The target is an SRPBCC family protein, a member of a group whose fold typically wraps a curved sheet around a long helix.

Target sequence: MSDPQVLVERRVAATPERVWQVLTDPEGAAGALRGVSGIEVLTPGPFGVGTRWRETRTSAWRSGGFGRSGGAGRGGKGGRGTTEEVYVTAYDPPHRFVAEADAPGVHYVAQFTVVPDLDDTAVLRVALTATATGGTSRLLARLFGHLGAGTAAAVQQDVADLAAAAERGAGRPG

Starting binder, a 68-residue minibinder: DGMSIEPSENEDGNKQAVLSLSDDESGEYFRLILEDGELYYYSNDKDAEAIYYILSNFYLDQMEELLQ

Structure prediction before any mutation:
């Protein structure tokens, strides 16, 4: 197992149980994440290995805005945001799970870990690895070289949003 | 190197967030533009669709912050 490309840890002023509940409720977690417009759970039953959902982000699209001027490439078409299927491949409640997703040209693996900390608090840890799965262009390879910094910032923002959702009942002043 | 995320303005004064990714040796590029809630791109790269999905998953929030 190689080292993750991104590792984010954050103390959360909420119980480990509450953090776990937020993480293992995809529809509720999507409500906490800015920019996610929808979650469609695709599998029946409780959260666990094999759970699968489709996640759509709202800020990606209003229209296919390619070819406005000067470009040699092409713009995307469509009226909806970007969509991925996410699925759980490991589940060790109430401590950790692994979720994976396949997007065009990339496969990613995210491990979510909840560690009990000082009285009634927790540490949320997210480890992410992204692997190219079909693209061969030099530009795509260069993008993967940059993902560490940009990916860390994006994951950190999502972790902050999830922490805030978990903390909402904890009485922490804003 | 070869990647930047910067604010910009078009000729009408509308604010944009522009992510640029390029490889000088191949001449390949990808430019992702967020303007007035609309996201679109220009690219000559054969893997543009994959690049778009990766960029929108990992950098869109950062691009939105540049416009707020």

The site spans a helical stretch of the target from Arg138 to Thr151, a neighbouring patch of sheet around Glu84 and Tyr108, and a glycine-rich loop running on from Trp61. The structures and binding effects here are all computed, and would need confirming by experiment. Each variant makes its swaps in the incumbent, the best binder so far.

## Position 51

Is p.Ile51Glu predicted to make a better binder? No, it is predicted to be comparable, so isoleucine stays. In the binder's helix, both side chains lie against target Leu139, Leu140 and Leu143. Glutamate adds a hydrogen bond to the Leu140 backbone, which may offset the cost of putting a charge among leucines.

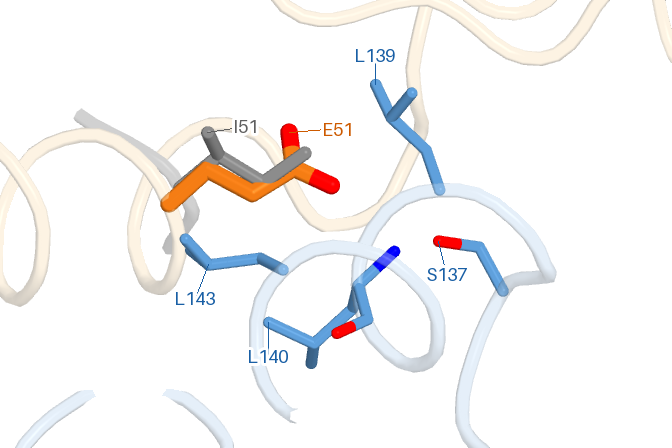
The p.Ile51Glu swap beside target Leu139, Leu140 and Leu143, with the old side chain gray, the new one orange and target residues blue. The close-ups each come from a single predicted structure, whose polar contacts are dashed; only those that persist from model to model count as bonds in the text.

## Position 21

Is p.Leu21Lys favourable for binding? The prediction is unfavourable. Leu21, on the binder's second strand, nestles against target Leu139, Arg142 and Leu143, whereas the lysine variant has no dependable pose. A positive charge probably sits poorly between leucines and an arginine.

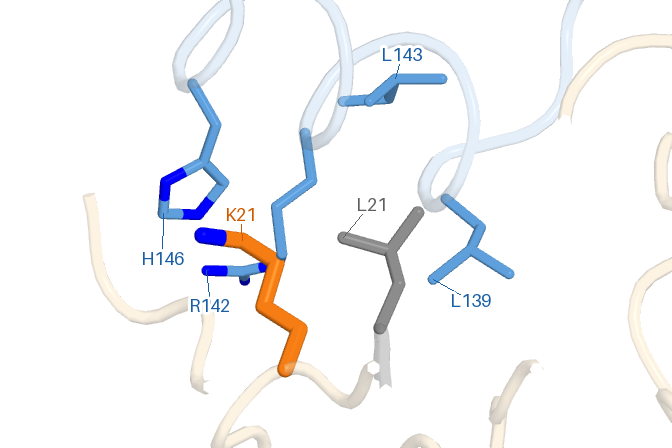
The p.Leu21Lys swap overlaid on the incumbent's pose, near target Leu139, Arg142 and Leu143.

## Positions 34 and 42

What happens to affinity with p.Leu34Ile and p.Tyr42Trp? Predicted affinity falls. Binder Leu34 has no consistent target contact, but Tyr42, on the fourth strand, rests on target Gly67 and Arg68 and hydrogen-bonds to the loop's backbone. Tryptophan might not fit there, though the variant's placement is uncertain and either swap could be responsible.

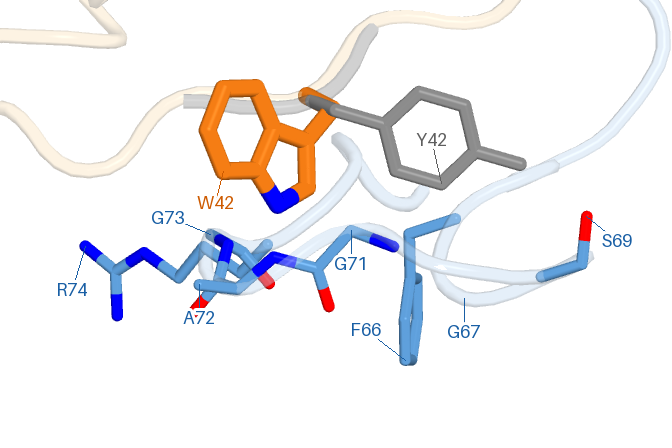
The p.Tyr42Trp swap overlaid on the incumbent's pose, near target Phe66, Gly67 and Ser69.

## Positions 21 and 45

Does p.Leu21Val with p.Asp45Val retain, exceed or fall short of the incumbent's binding? It is predicted to fall short, with no reliable pose. Valine has less reach than leucine towards target Leu139 and Leu143, and it cannot reproduce the hydrogen bond from the binder's loop residue Asp45 to target Ser137. Either loss could matter.

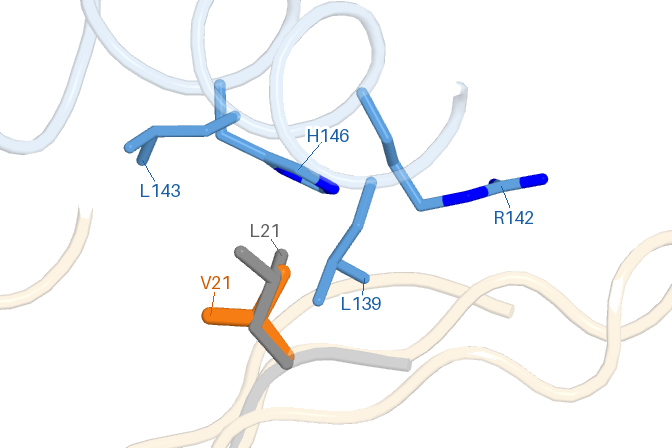
The p.Leu21Val swap overlaid on the incumbent's pose, near target Leu139, Arg142 and Leu143.

## Position 57

Is p.Asn57Arg predicted to bind better? Yes, and it becomes the incumbent. Asparagine in the binder's helix hydrogen-bonds to target Glu84; arginine makes a salt bridge instead. It also lies against the target's own Arg57, so the attraction to glutamate appears to outweigh having a like charge nearby.

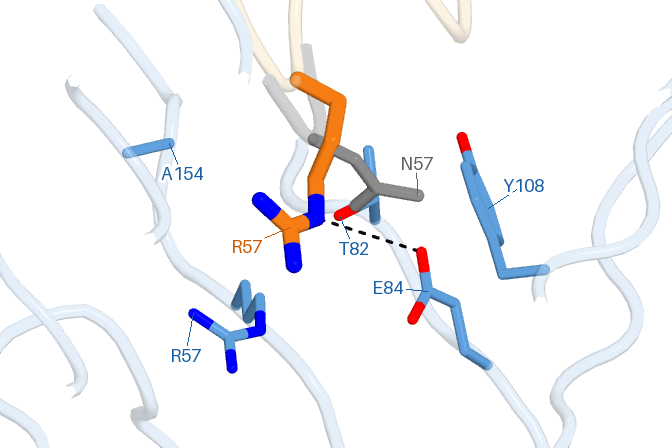
The p.Asn57Arg swap with target Arg57, Glu84 and Tyr108.

## Positions 37, 60 and 64

Are p.Gly37Glu, p.Leu60Gly and p.Glu64Trp together favourable for binding? They are predicted to be favourable, and all are carried forward. Binder Gly37 only grazes the target loop, while Glu37 pairs backbone to backbone with target Arg62. In the binder's helix, Gly60 gives up leucine's contact with target Ser59, and Trp64 settles against target Ala60 and Trp61, where glutamate had no steady partner.

Binder Tyr41 also trades contacts at target Arg74 and Gly75 for a backbone bond with Gly65. The loop seems to be held differently, but this variant cannot divide the credit.

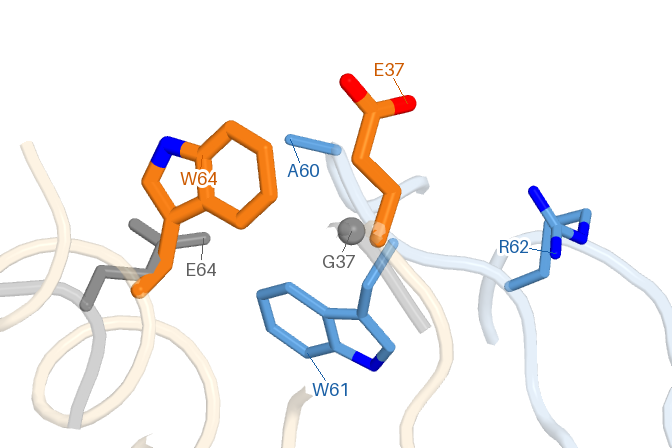
The p.Gly37Glu and p.Glu64Trp swaps with target Ala60, Trp61 and Arg62.

## Positions 40 and 60

What do p.Tyr40His and p.Gly60Ala do to affinity? Computed affinity holds about steady, and neither is kept. On the binder's fourth strand, histidine covers target Gly64, Gly67 and Arg68 as tyrosine does, suggesting that either ring serves. Alanine makes firmer contact with target Trp61 than glycine, without a net gain for the pair.

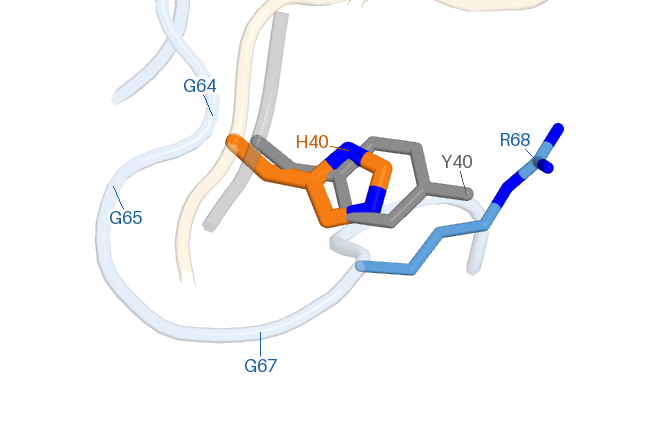
The p.Tyr40His swap with target Gly64, Gly67 and Arg68.

## Positions 50 and 58

How does p.Ala50Asp with p.Phe58His compare with the incumbent? Its predicted binding exceeds the incumbent's, so it takes over. Both swaps are in the binder's helix. Aspartate rests against target Pro104 and Gly105, which alanine only brushes. Histidine keeps phenylalanine's contacts with target Tyr108 and Thr151, exchanges Ala154 for Leu147, and hydrogen-bonds to Tyr108. A polar ring plausibly suits these hydroxyl-bearing neighbours, although neither swap is tested alone.

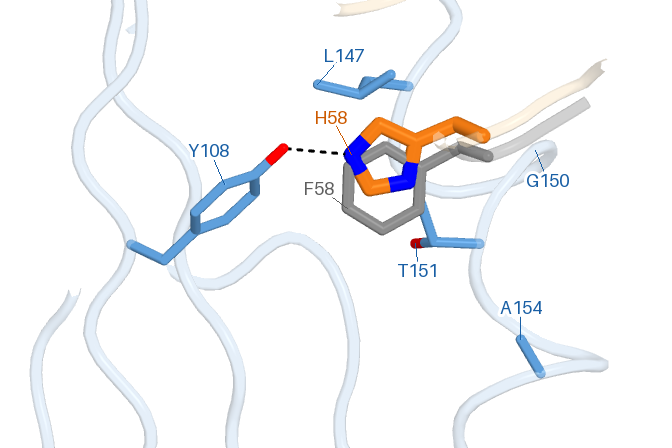
The p.Phe58His swap with target Tyr108, Leu147 and Thr151.

## Position 52

Is p.Tyr52Lys predicted to be the better binder? No, it is predicted worse. From the binder's helix, Tyr52 hydrogen-bonds to the backbone of target Gly64 and Gly65 and lies against Gly65. Lysine engages only Gly64, and the salt bridges from binder Glu35 and Asp36 to target Arg68 disappear. A rigid ring may support this flexible loop better.

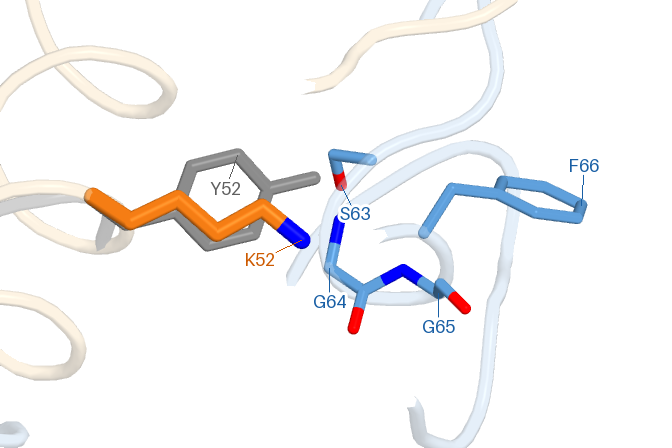
The p.Tyr52Lys swap with target Ser63, Gly64 and Gly65.

## Position 57 again

Is p.Arg57Tyr favourable for binding? It is modelled as unfavourable. Tyrosine finds target Tyr108 but gives up the salt bridge to target Glu84. Since arginine outperforms both asparagine and tyrosine, charge pairing is the likely advantage.

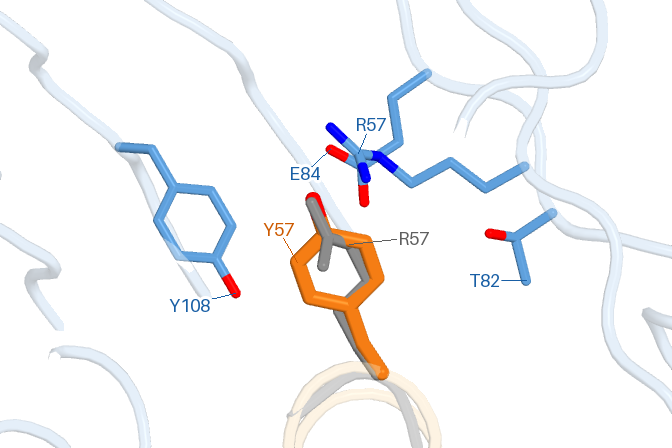
The p.Arg57Tyr swap with target Arg57, Glu84 and Tyr108.

## Position 41

What happens to affinity with p.Tyr41Lys? Predicted affinity falls sharply. Tyr41, on the binder's fourth strand, pairs its backbone with target Gly65 and Gly67 and lies against Gly65 and Phe66. The lysine variant cannot be placed with confidence. Lysine has the same backbone groups, so the missing ring is a reasonable suspect.

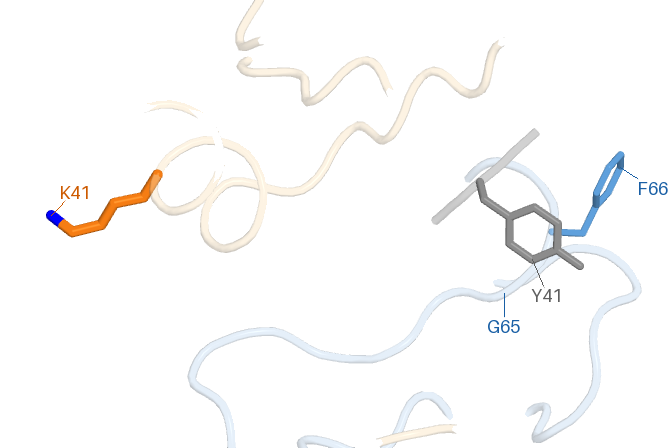
The p.Tyr41Lys swap overlaid on the incumbent's pose, near target Gly65 and Phe66.

## Position 64

Does p.Trp64Glu retain, exceed or fall short of the incumbent's binding? It is predicted to fall far short. Restoring the original glutamate replaces packing against target Ala60 and Trp61 with a glancing touch on Trp61. This isolates one of the earlier combined swaps, and suggests that tryptophan's broad nonpolar face matters greatly in the current binder.

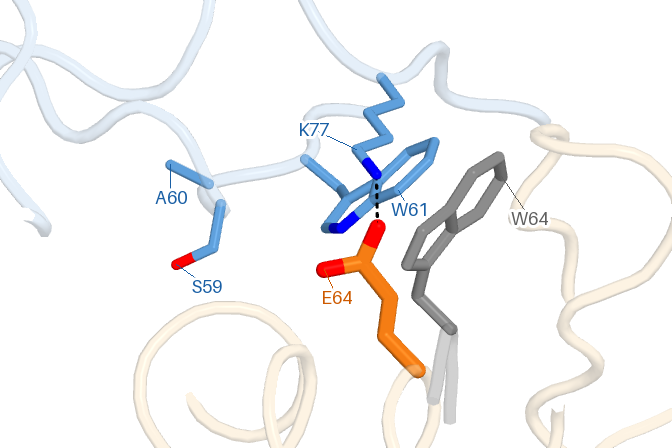
The p.Trp64Glu swap with target Ser59, Ala60 and Trp61.

## Positions 3, 23 and 59

Are p.Met3Ile, p.Asp23Tyr and p.Tyr59Gln predicted to make a better binder? No, a much worse one, with no trustworthy pose. All three original residues face the target's helical stretch: Met3 touches His146, Asp23 forms salt bridges with Arg138 and Arg142, and Tyr59 hydrogen-bonds to the His146 backbone and covers Gly150. Removing the acid is a plausible cost, but the effects cannot be separated.

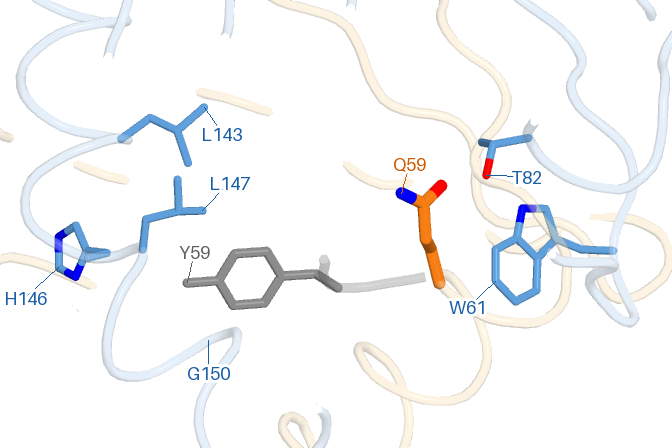
The p.Tyr59Gln swap overlaid on the incumbent's pose, near target His146, Leu147 and Gly150.

## Position 43

Is p.Ser43Ile favourable for binding? The prediction is strongly unfavourable. At this spot on the binder's fourth strand, both residues merely skim target Phe66, so local contacts don't explain the drop. Elsewhere, binder Leu21 loses touch with target Leu139 and Arg142, hinting at an indirect disturbance.

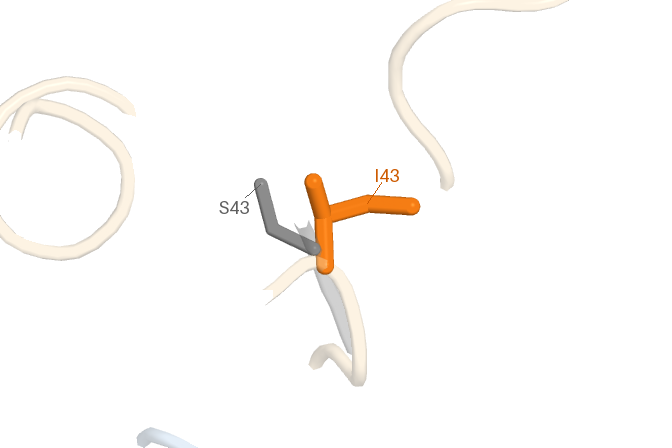
A close-up of p.Ser43Ile, with no target residue near enough to be drawn.

## Position 41 again

What does p.Tyr41Leu do to affinity? Modelled affinity drops steeply. Leucine still touches target Phe66, but the backbone bonds to target Gly65 and Gly67 vanish and the binder shifts. Hydrophobicity alone seems insufficient; tyrosine's flat ring may help keep strand and loop aligned.

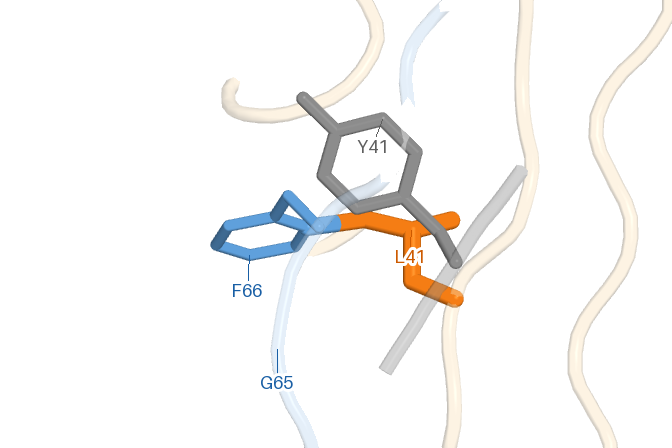
The p.Tyr41Leu swap with target Gly65 and Phe66.

## Position 46

How does p.Lys46Ala compare with the incumbent? Its predicted binding falls short. Lys46, in the loop before the binder's helix, hydrogen-bonds to target Thr136 and leans on Ser137. Alanine makes no lasting contact, probably because it is short and nonpolar, and neighbouring binder Asp47 also loses its packing against Ser137.

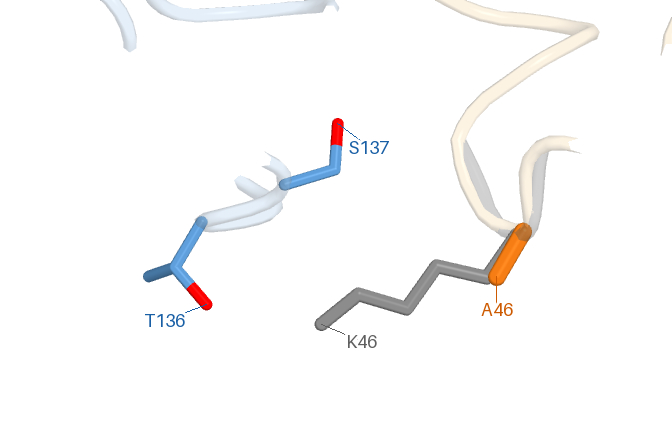
The p.Lys46Ala swap with target Thr136 and Ser137.

## Positions 29, 41 and 60

Are p.Tyr29Phe, p.Tyr41Ser and p.Gly60Asp predicted to make a better binder? No, the prediction is far worse, and the pose is unresolved. Binder Tyr29 and Gly60 only graze target Leu139 and Trp61, respectively, while Tyr41 grips the target loop. Losing its ring fits the lysine and leucine results, though the other swaps may contribute.

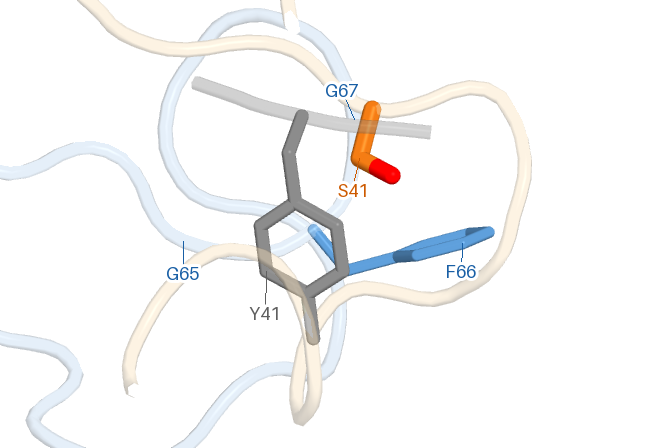
The p.Tyr41Ser swap overlaid on the incumbent's pose, near target Gly65, Phe66 and Gly67.

## What this target wants

The best design carries p.Gly37Glu, p.Ala50Asp, p.Asn57Arg, p.Phe58His, p.Leu60Gly and p.Glu64Trp. It is predicted to bind far better than the starting binder, with a confidently modelled interface.

Final sequence: DGMSIEPSENEDGNKQAVLSLSDDESGEYFRLILEDEELYYYSNDKDAEDIYYILSRHYGDQMWELLQ

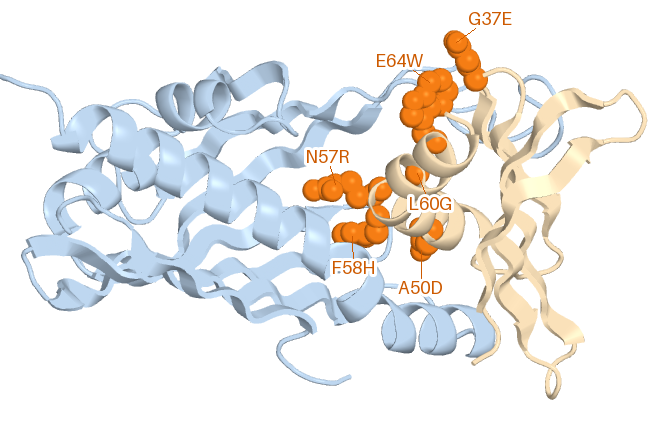
The whole final complex, with the target pale blue, the binder pale orange and side chains that differ from the start as orange spheres.

Along the target's glycine-rich loop, the predictions favour aromatic binder residues: Tyr41 by Gly65 and Phe66, Tyr52 by Gly64 and Gly65, and Trp64 against Trp61. At the target's sheet, they favour binder Arg57 opposite Glu84 and, less certainly, His58 beside Tyr108 together with Asp50.

Around the target's helical stretch, they favour Leu21 against the leucines and a long polar Lys46 reaching Thr136. Binder Asp23 and Asp45 also look worth keeping, though they are changed only in combination. Positions 40, 51 and 60 appear to allow some variation.

The predictions argue against removing the rings at binder positions 41, 52 and 64, putting lysine at 21, giving up the positive charge at 57, trimming 46 to alanine, or replacing the small Ser43 with isoleucine.